# Fitting a minibinder to a bacterial DUF3291 protein

The target is a bacterial DUF3291 domain-containing protein, possibly just one domain of it: MKYHLAQINIAHGKAGMDSALMQGFVDRLDEINALADGSPGFVWRLRGDDGSDATTIQAFDDPLLLVNMSVWEDLASLKQYVYKSVHVELIRDREAWFNKMIEAHQALWWVPEGHIPSVAEGKEKLEQLQQNGPGSVAFSFAKPAPYPLK

The starting design is a helical minibinder of 91 residues: ESIFERISKMEPEELLKLAEKALEIAESGKRSINEDEEFKAIVNAIIMENYIYLDEEYPEFDPDELGKSKELLELFRYIVEEFKKYVKALQ

Predicted structure:
């Protein structure tokens, strides 16, 4: 069985996506998503109703809590994308748009090739990481679970 | 294999050695450092490692200006030292 790497991240916005404050973040999404789409090892990313980005998806009771998800062939492919200057600039500037979060806000997990995770699945994985720490069910970049060798 | 692909496969200890070398080069004052794509990839990787592992952000840091500013050199030294503390904690 071949496996791919799924990723979820959440971010707590300072204001709604329609606000002037969040416009700088929204303006960068097309470029960031296009970079992901063209990256070696990219498989899939979460898209909203318009098919472009995930900012309209309400995964939580808090409407300012945004969700994003993606699937990659392996950890190295995801890291390679994350290290690119456009992505680094977005993370560097995120304090302008997002509040700091105390709990873990990103989780990784292995999925069978061809499996596309639902938002509910991703939320469950993030909750597992937050409650139990890194393990075989859900993990972090710092403590990745080994590729499933079955 | 691209520089990003090579770096993405490195263990934290290997990446730290590259970061320390990059800091030495940046402190040397060589002008071509800001045009070196391998150098910029290393700097980006360390910034992202610190964000990923330490939840640290550096909004004032610009890798394209690193070799041109004493303040940015000092900040890069701090970034490398924070990553070093993390790597030592893994051991």
């Amino acid at each position: 069985m071949k496996y791919h790497l799924a990723q979820i991240n959440i971010a707590h916005g300072k204001a709604g996506m329609d606000s002037a404050l969040m416009q700088g973040f929204v303006d960068r999404l097309d470029e960031i998503n296009a970079l992901a789409d063209g990256s070696p090892g990219f498989v899939w990313r979460l898209r909203g109703d318009d098919g472009s980005d995930a900012t309209t998806i309400q995964a939580f009771d808090d409407p300012l809590l945004l969700v994003n998800m993606s699937v990659w062939e392996d950890l190295a492919s995801l890291k390679q994308y994350v290290y690119k200057s456009v992505h680094v600039e977005l993370i560097r500037d995120r304090e302008a748009w997002f509040n700091k979060m105390i709990e873990a806000h990103q989780a990784l997990w292995w999925v069978p090739e061809g499996h596309i995770p639902s938002v509910a699945e991703g939320k469950e994985k993030l909750e597992q990481l937050q409650q139990n720490g890194p393990g075989s069910v859900a993990f972090s970049f710092a403590k990745p679970a080994p590729y499933p060798l079955k | 294999e691209s520089i990003f692909e090579r770096i993405s496969k490195m263990e934290p200890e290997e990446l730290l050695k590259l970061a320390e070398k990059a800091l030495e080069i940046a402190e040397s004052g060589k002008r071509s450092i800001n045009e070196d794509e391998e150098f910029k990839a290393i700097v980006n990787a360390i910034i992202m490692e610190n964000y990923i592992y330490l939840d640290e952000e550096y909004p004032e840091f610009d890798p394209d200006e690193l070799g041109k500013s004493k303040e940015l050199l000092e900040l890069f030294r701090y970034i490398v030292e924070e990553f070093k503390k993390y790597v030592k904690a893994l051991q």

The site on the target includes a helical stretch where Val82, Tyr83, Val88 and Ile91 lie among the charged Lys79, Arg92, Arg94 and Glu95. Target loops add Lys100, His105 and the segment from Ser140 to Lys143. Every structure and binding outcome here is computed, and none is measured.

Each mutant is made from the best design so far, called the incumbent, and compared with it. Replacements always refer to the binder.

## 1. S8Y, K9T, A45Y, Y51I

What happens when S8Y and K9T in helix 1 join A45Y and Y51I in helix 3?

Prediction: The set is predicted to be deleterious. Neither this mutant nor the starting design can be placed reliably on the target, so contacts offer no explanation.

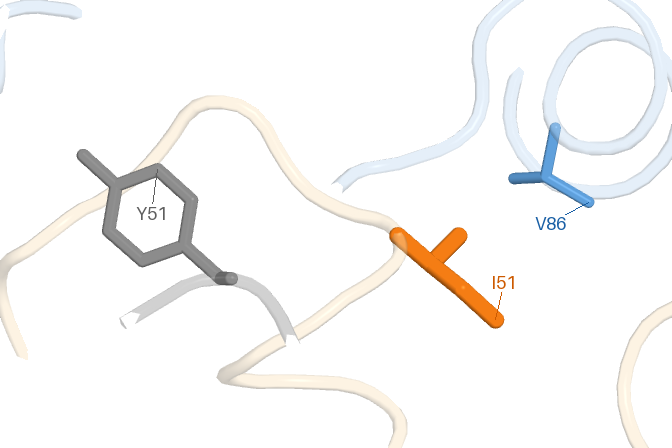
Y51I near target Val86, with the old binder laid onto the new pose; the old side chain is gray, the new one orange and the target blue. Dashes in these pictures mark polar contacts in a single prediction; the text follows the consensus of the predictions, so the two can differ.

## 2. P63D

How does exchanging a rigid proline for an acid, P63D in helix 4, affect binding?

Prediction: Predicted affinity decreases. The binding mode remains uncertain, leaving the cause unknown, and Pro63 stays.

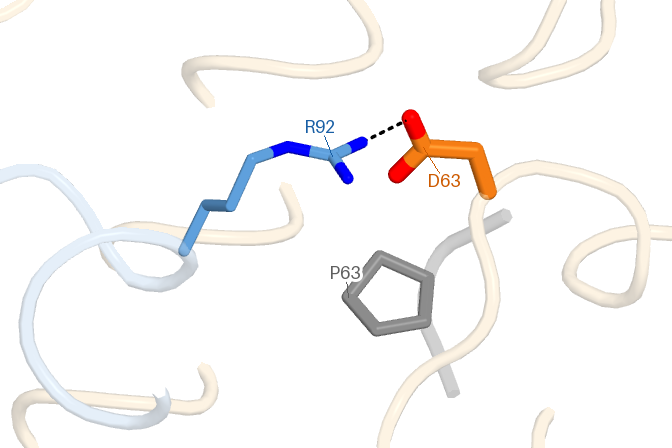
P63D near target Arg92, with the old binder laid onto the new pose.

## 3. N44F

What does an aromatic ring do in helix 3, through N44F?

Prediction: It is predicted to weaken binding and is dropped. There is still no trustworthy pose from which to read a reason.

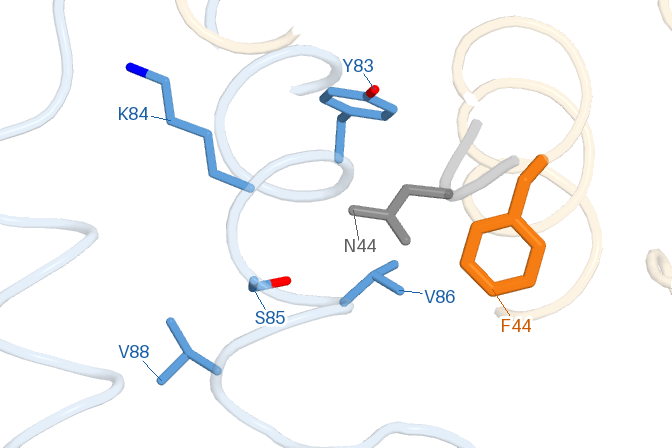
N44F with target Tyr83, Lys84, Ser85, Val86 and Val88.

## 4. I52M

What follows when I52M swaps one hydrophobic side chain for another in helix 3?

Prediction: This mutant is predicted to bind far more tightly and becomes the incumbent. A well-defined pose appears, with binder Met52 resting against target Phe141. Methionine is longer and more flexible than branched isoleucine, which may let it reach and fit the ring.

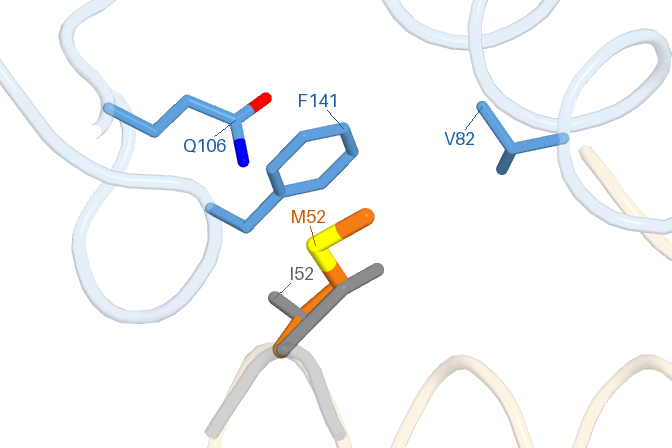
I52M with target Val82, Gln106 and Phe141.

## 5. Y51I

How does Y51I fare alone, next to the new methionine?

Prediction: It is predicted to be harmful, so Tyr51 stays. The tyrosine lies against target Ile91 and Arg94, whereas isoleucine reaches only Ile91. The larger ring probably covers this surface better.

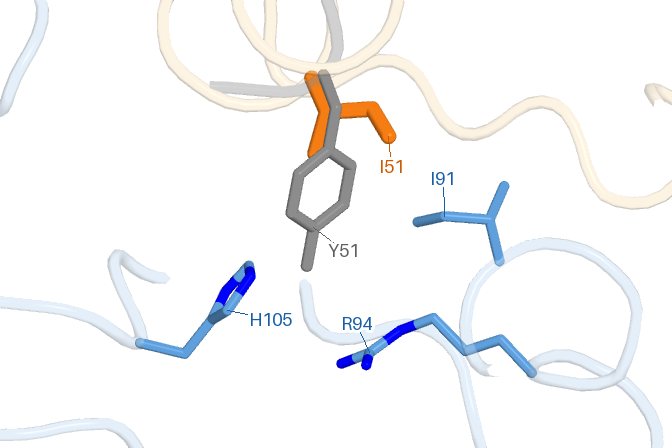
Y51I with target Ile91, Arg94 and His105.

## 6. Y53H

What is the effect of a smaller ring in helix 3, Y53H?

Prediction: Predicted affinity increases, and His53 is carried forward. Both rings sit against target Phe141 and Ala142. Tyrosine hydrogen-bonds to the backbone of Phe141, while histidine also bonds to that of Ala142, suggesting a closer polar match to the loop. Elsewhere, binder Phe4 gains contact with target Gln80, and binder Glu5 with target Pro40.

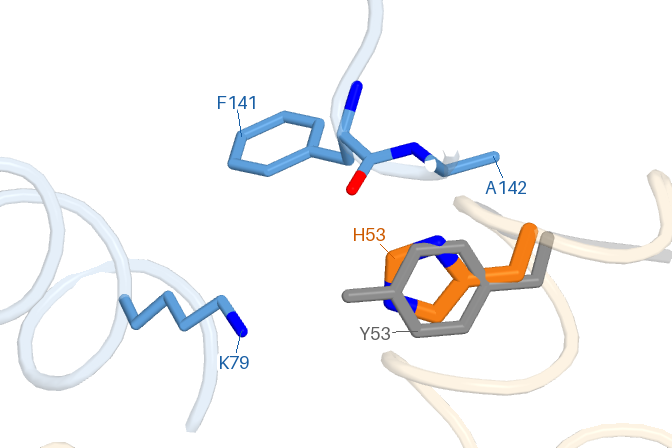
Y53H with target Lys79, Phe141 and Ala142.

## 7. L18F, S32D, N50Q, E71T

What comes of L18F in helix 2, N50Q in helix 3, and S32D and E71T in loops?

Prediction: Together they are predicted to be strongly beneficial, and all four enter the incumbent. None of these positions touches the target consistently, before or after, yet the pose shifts. Binder Ser8 gains a backbone hydrogen bond with target Lys79, and binder Asp55 and Glu56 hydrogen-bond to target His105 and Ser140, respectively. Helix 1 gives up contacts from Phe4, Glu5 and Ile7 to target Lys84, Pro40 and Tyr83. The effect seems indirect, and no single replacement can be credited.

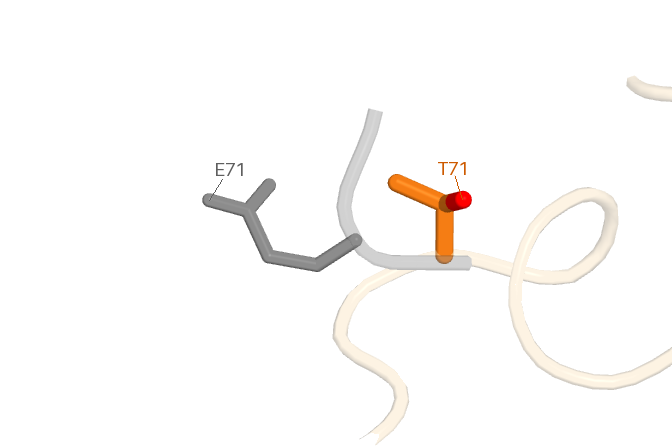
E71T, with the old binder laid onto the new pose and no target residue near enough to draw.

## 8. Y51S

What if Y51S keeps a hydroxyl in helix 3 but removes the ring?

Prediction: Predicted affinity decreases sharply, and the mutant is discarded. Binder Tyr51 leans on target Ile91, and with serine the pose becomes uncertain altogether. Since isoleucine also falls short here, a large side chain appears to matter.

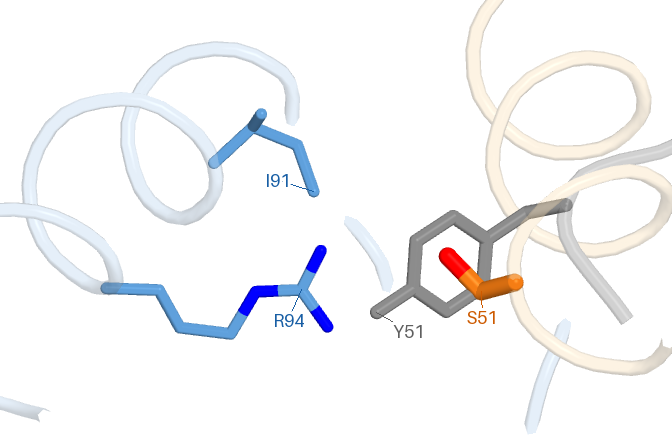
Y51S with target Ile91 and Arg94.

## 9. D64K

How does the interface respond to a charge reversal in helix 4, D64K?

Prediction: The reversal is predicted to weaken binding greatly, so Asp64 stays. The aspartate forms a salt bridge with target Arg94, despite lying against the like-charged Glu95. Lysine loses that bridge and only grazes Glu95. Binder Ser8 and Met52 also lose contacts with target Lys79, and binder Glu57 its packing against target Lys143, though binder Leu66 meets target Arg92. Pairing with Arg94 apparently outweighs relieving the repulsion.

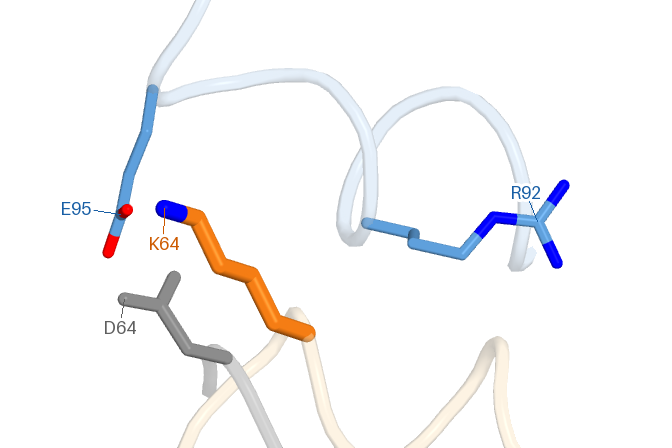
D64K with target Arg92 and Glu95, the old binder laid onto the new pose.

## 10. S2N

Does S2N, in the loop at the binder's N-terminus, make a difference?

Prediction: The mutant is predicted to bind more weakly and is set aside. Either side chain just brushes target Gln80, so local contacts do not explain this. Farther away, binder Met48 loses contact with target Val82, which may contribute.

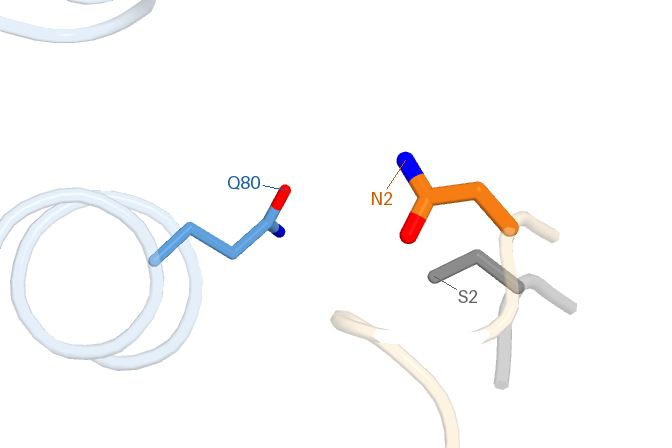
S2N with target Gln80.

## 11. I47W

What does extra bulk do in helix 3, through I47W?

Prediction: It is predicted to be deleterious, and Ile47 remains. Isoleucine touches target Val88, and tryptophan reaches Ile91 as well. However, binder Leu66 trades target Ile91 for Arg92, and binder Met48 loses target Val82. Although binder Ser69 gains a backbone hydrogen bond with Arg92, the large ring may unsettle its neighbours' packing.

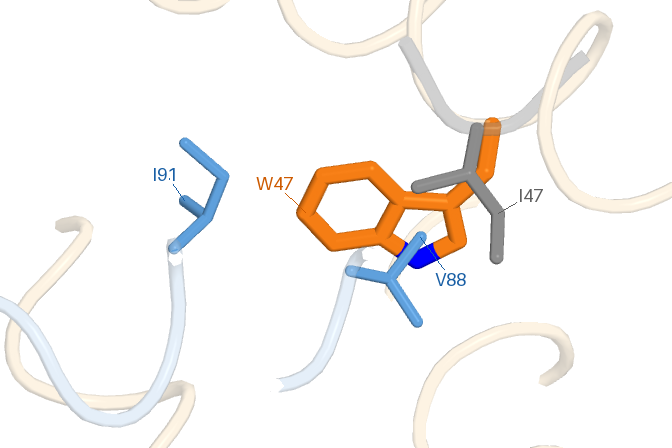
I47W with target Val88 and Ile91.

## 12. I47R, E49N, D62S, D64G

What results from I47R and E49N in helix 3, D62S in the following loop, and D64G in helix 4?

Prediction: The combination is predicted to be very harmful and is not kept. No reliable pose remains. In the incumbent, Glu49, Asp62 and Asp64 form salt bridges with target Lys79, Lys100 and Arg94, respectively. The mutant removes these acids and puts a charge where Ile47 meets the target's hydrophobic Val88. Any of these changes could contribute.

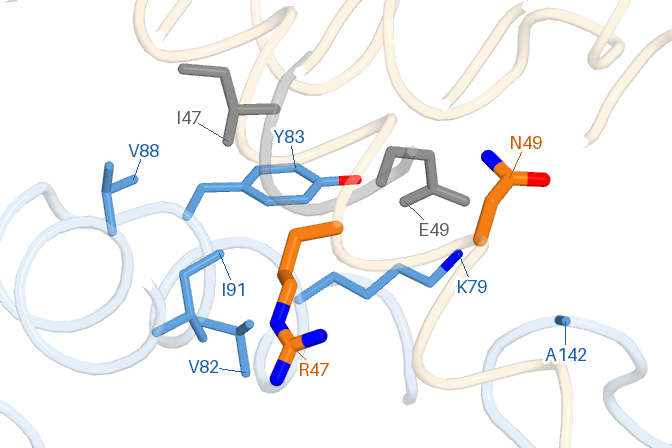
I47R and E49N laid onto the earlier pose, with target Lys79, Val82, Tyr83, Val88, Ile91 and Ala142.

## 13. M48F, E57N, G67S, S69P

How do M48F and E57N in helix 3 fare with G67S in helix 4 and S69P in the next loop?

Prediction: This mutant is predicted to bind far more weakly, and the incumbent stands. Binder Met48 nestles among target Val82, Tyr83, His87, Val88 and Ile91; phenylalanine keeps Val82 and Tyr83 but exchanges the rest for Phe141. E57N removes a salt bridge with target Lys143. G67S trades a backbone-to-backbone hydrogen bond with target Arg92 for a bond to Glu95, while binder position 69 only skims Arg92 either way. Binder Met52 and Leu66 also lose packing. The individual costs cannot be separated.

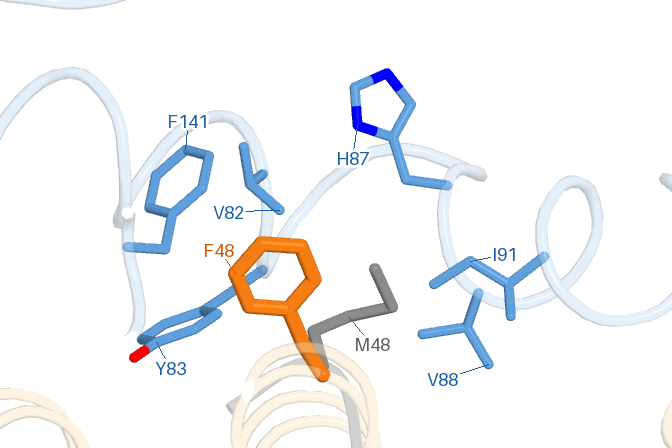
M48F with target Val82, Tyr83, His87, Val88, Ile91 and Phe141.

## 14. E49Y

What happens when E49Y turns an acid in helix 3 into an aromatic residue?

Prediction: Predicted affinity decreases steeply, so Glu49 is retained. The glutamate forms a salt bridge with target Lys79 and a hydrogen bond with target Tyr83. With tyrosine, the binder has no dependable placement, probably because a bulky, neutral ring cannot reproduce this pairing.

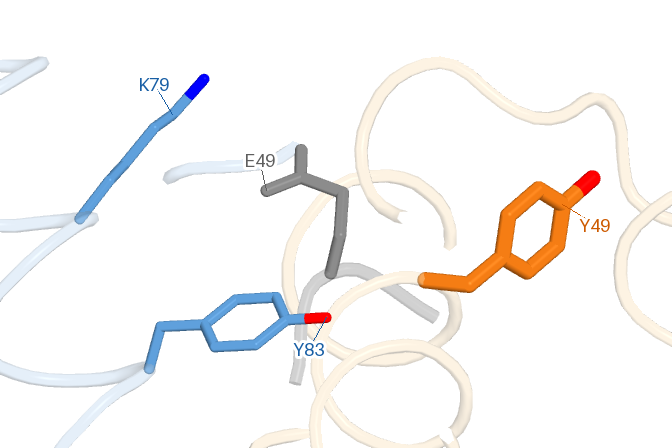
E49Y with target Lys79 and Tyr83.

## 15. S8Y, I47V, M48Y, D64N

What is the combined effect of S8Y in helix 1, I47V and M48Y in helix 3, and D64N in helix 4?

Prediction: They are predicted to be strongly deleterious and are dropped. Binder Tyr8 spreads over target Leu75, Ala76 and Lys79 but loses the backbone hydrogen bond. Binder Val47 still meets target Val88. Binder Tyr48 gains target Val86 while losing His87, Val88 and Ile91, and binder Asn64 lacks the bridge to target Arg94. The losses at positions 48 and 64 echo earlier mutants and are plausible causes, though neither is isolated here.

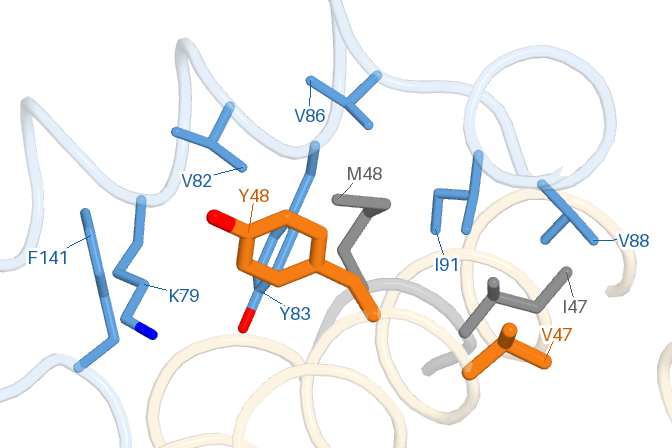
M48Y and I47V with target Lys79, Val82, Tyr83, Val86, Val88, Ile91 and Phe141.

## What the predictions favor

The best design carries I52M, Y53H, L18F, S32D, N50Q and E71T, and is predicted to bind far more tightly than the start, with a confidently modelled interface: ESIFERISKMEPEELLKFAEKALEIAESGKRDINEDEEFKAIVNAIIMEQYMHLDEEYPEFDPDELGKSKTLLELFRYIVEEFKKYVKALQ

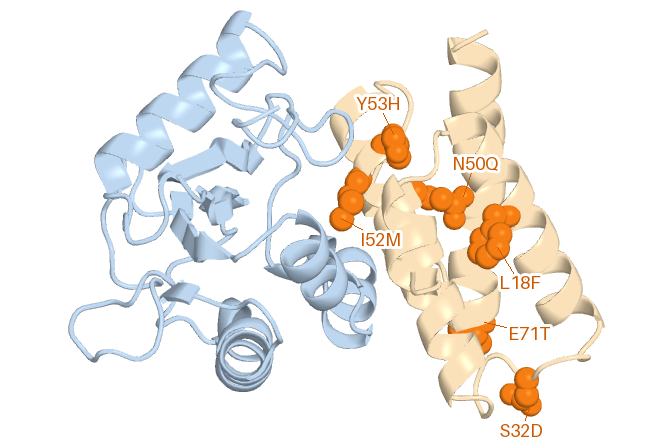
The final complex, with the target pale blue, the binder pale orange and side chains that differ from the start as orange spheres.

The predictions favor a hydrophobic face on binder helix 3: flexible Met52 against target Lys79, Val82 and Phe141, a large Tyr51 ring on target Ile91, and a moderately sized Ile47 on target Val88. Binder Met48 spans the target patch from Val82 to Ile91, though its aromatic substitutes are tested only in combinations.

Around this face they favor acids opposite the target's basic residues, most clearly binder Glu49 with Lys79 and binder Asp64 with Arg94. Binder Glu57 and Asp62 add bridges to target Lys143 and Lys100. Along the target loops, they favor a compact histidine at binder position 53 and hydrogen-bonding side chains at 55 and 56.

They disfavor shrinking binder Tyr51, placing tryptophan at 47, and giving up the acids at 49 or 64.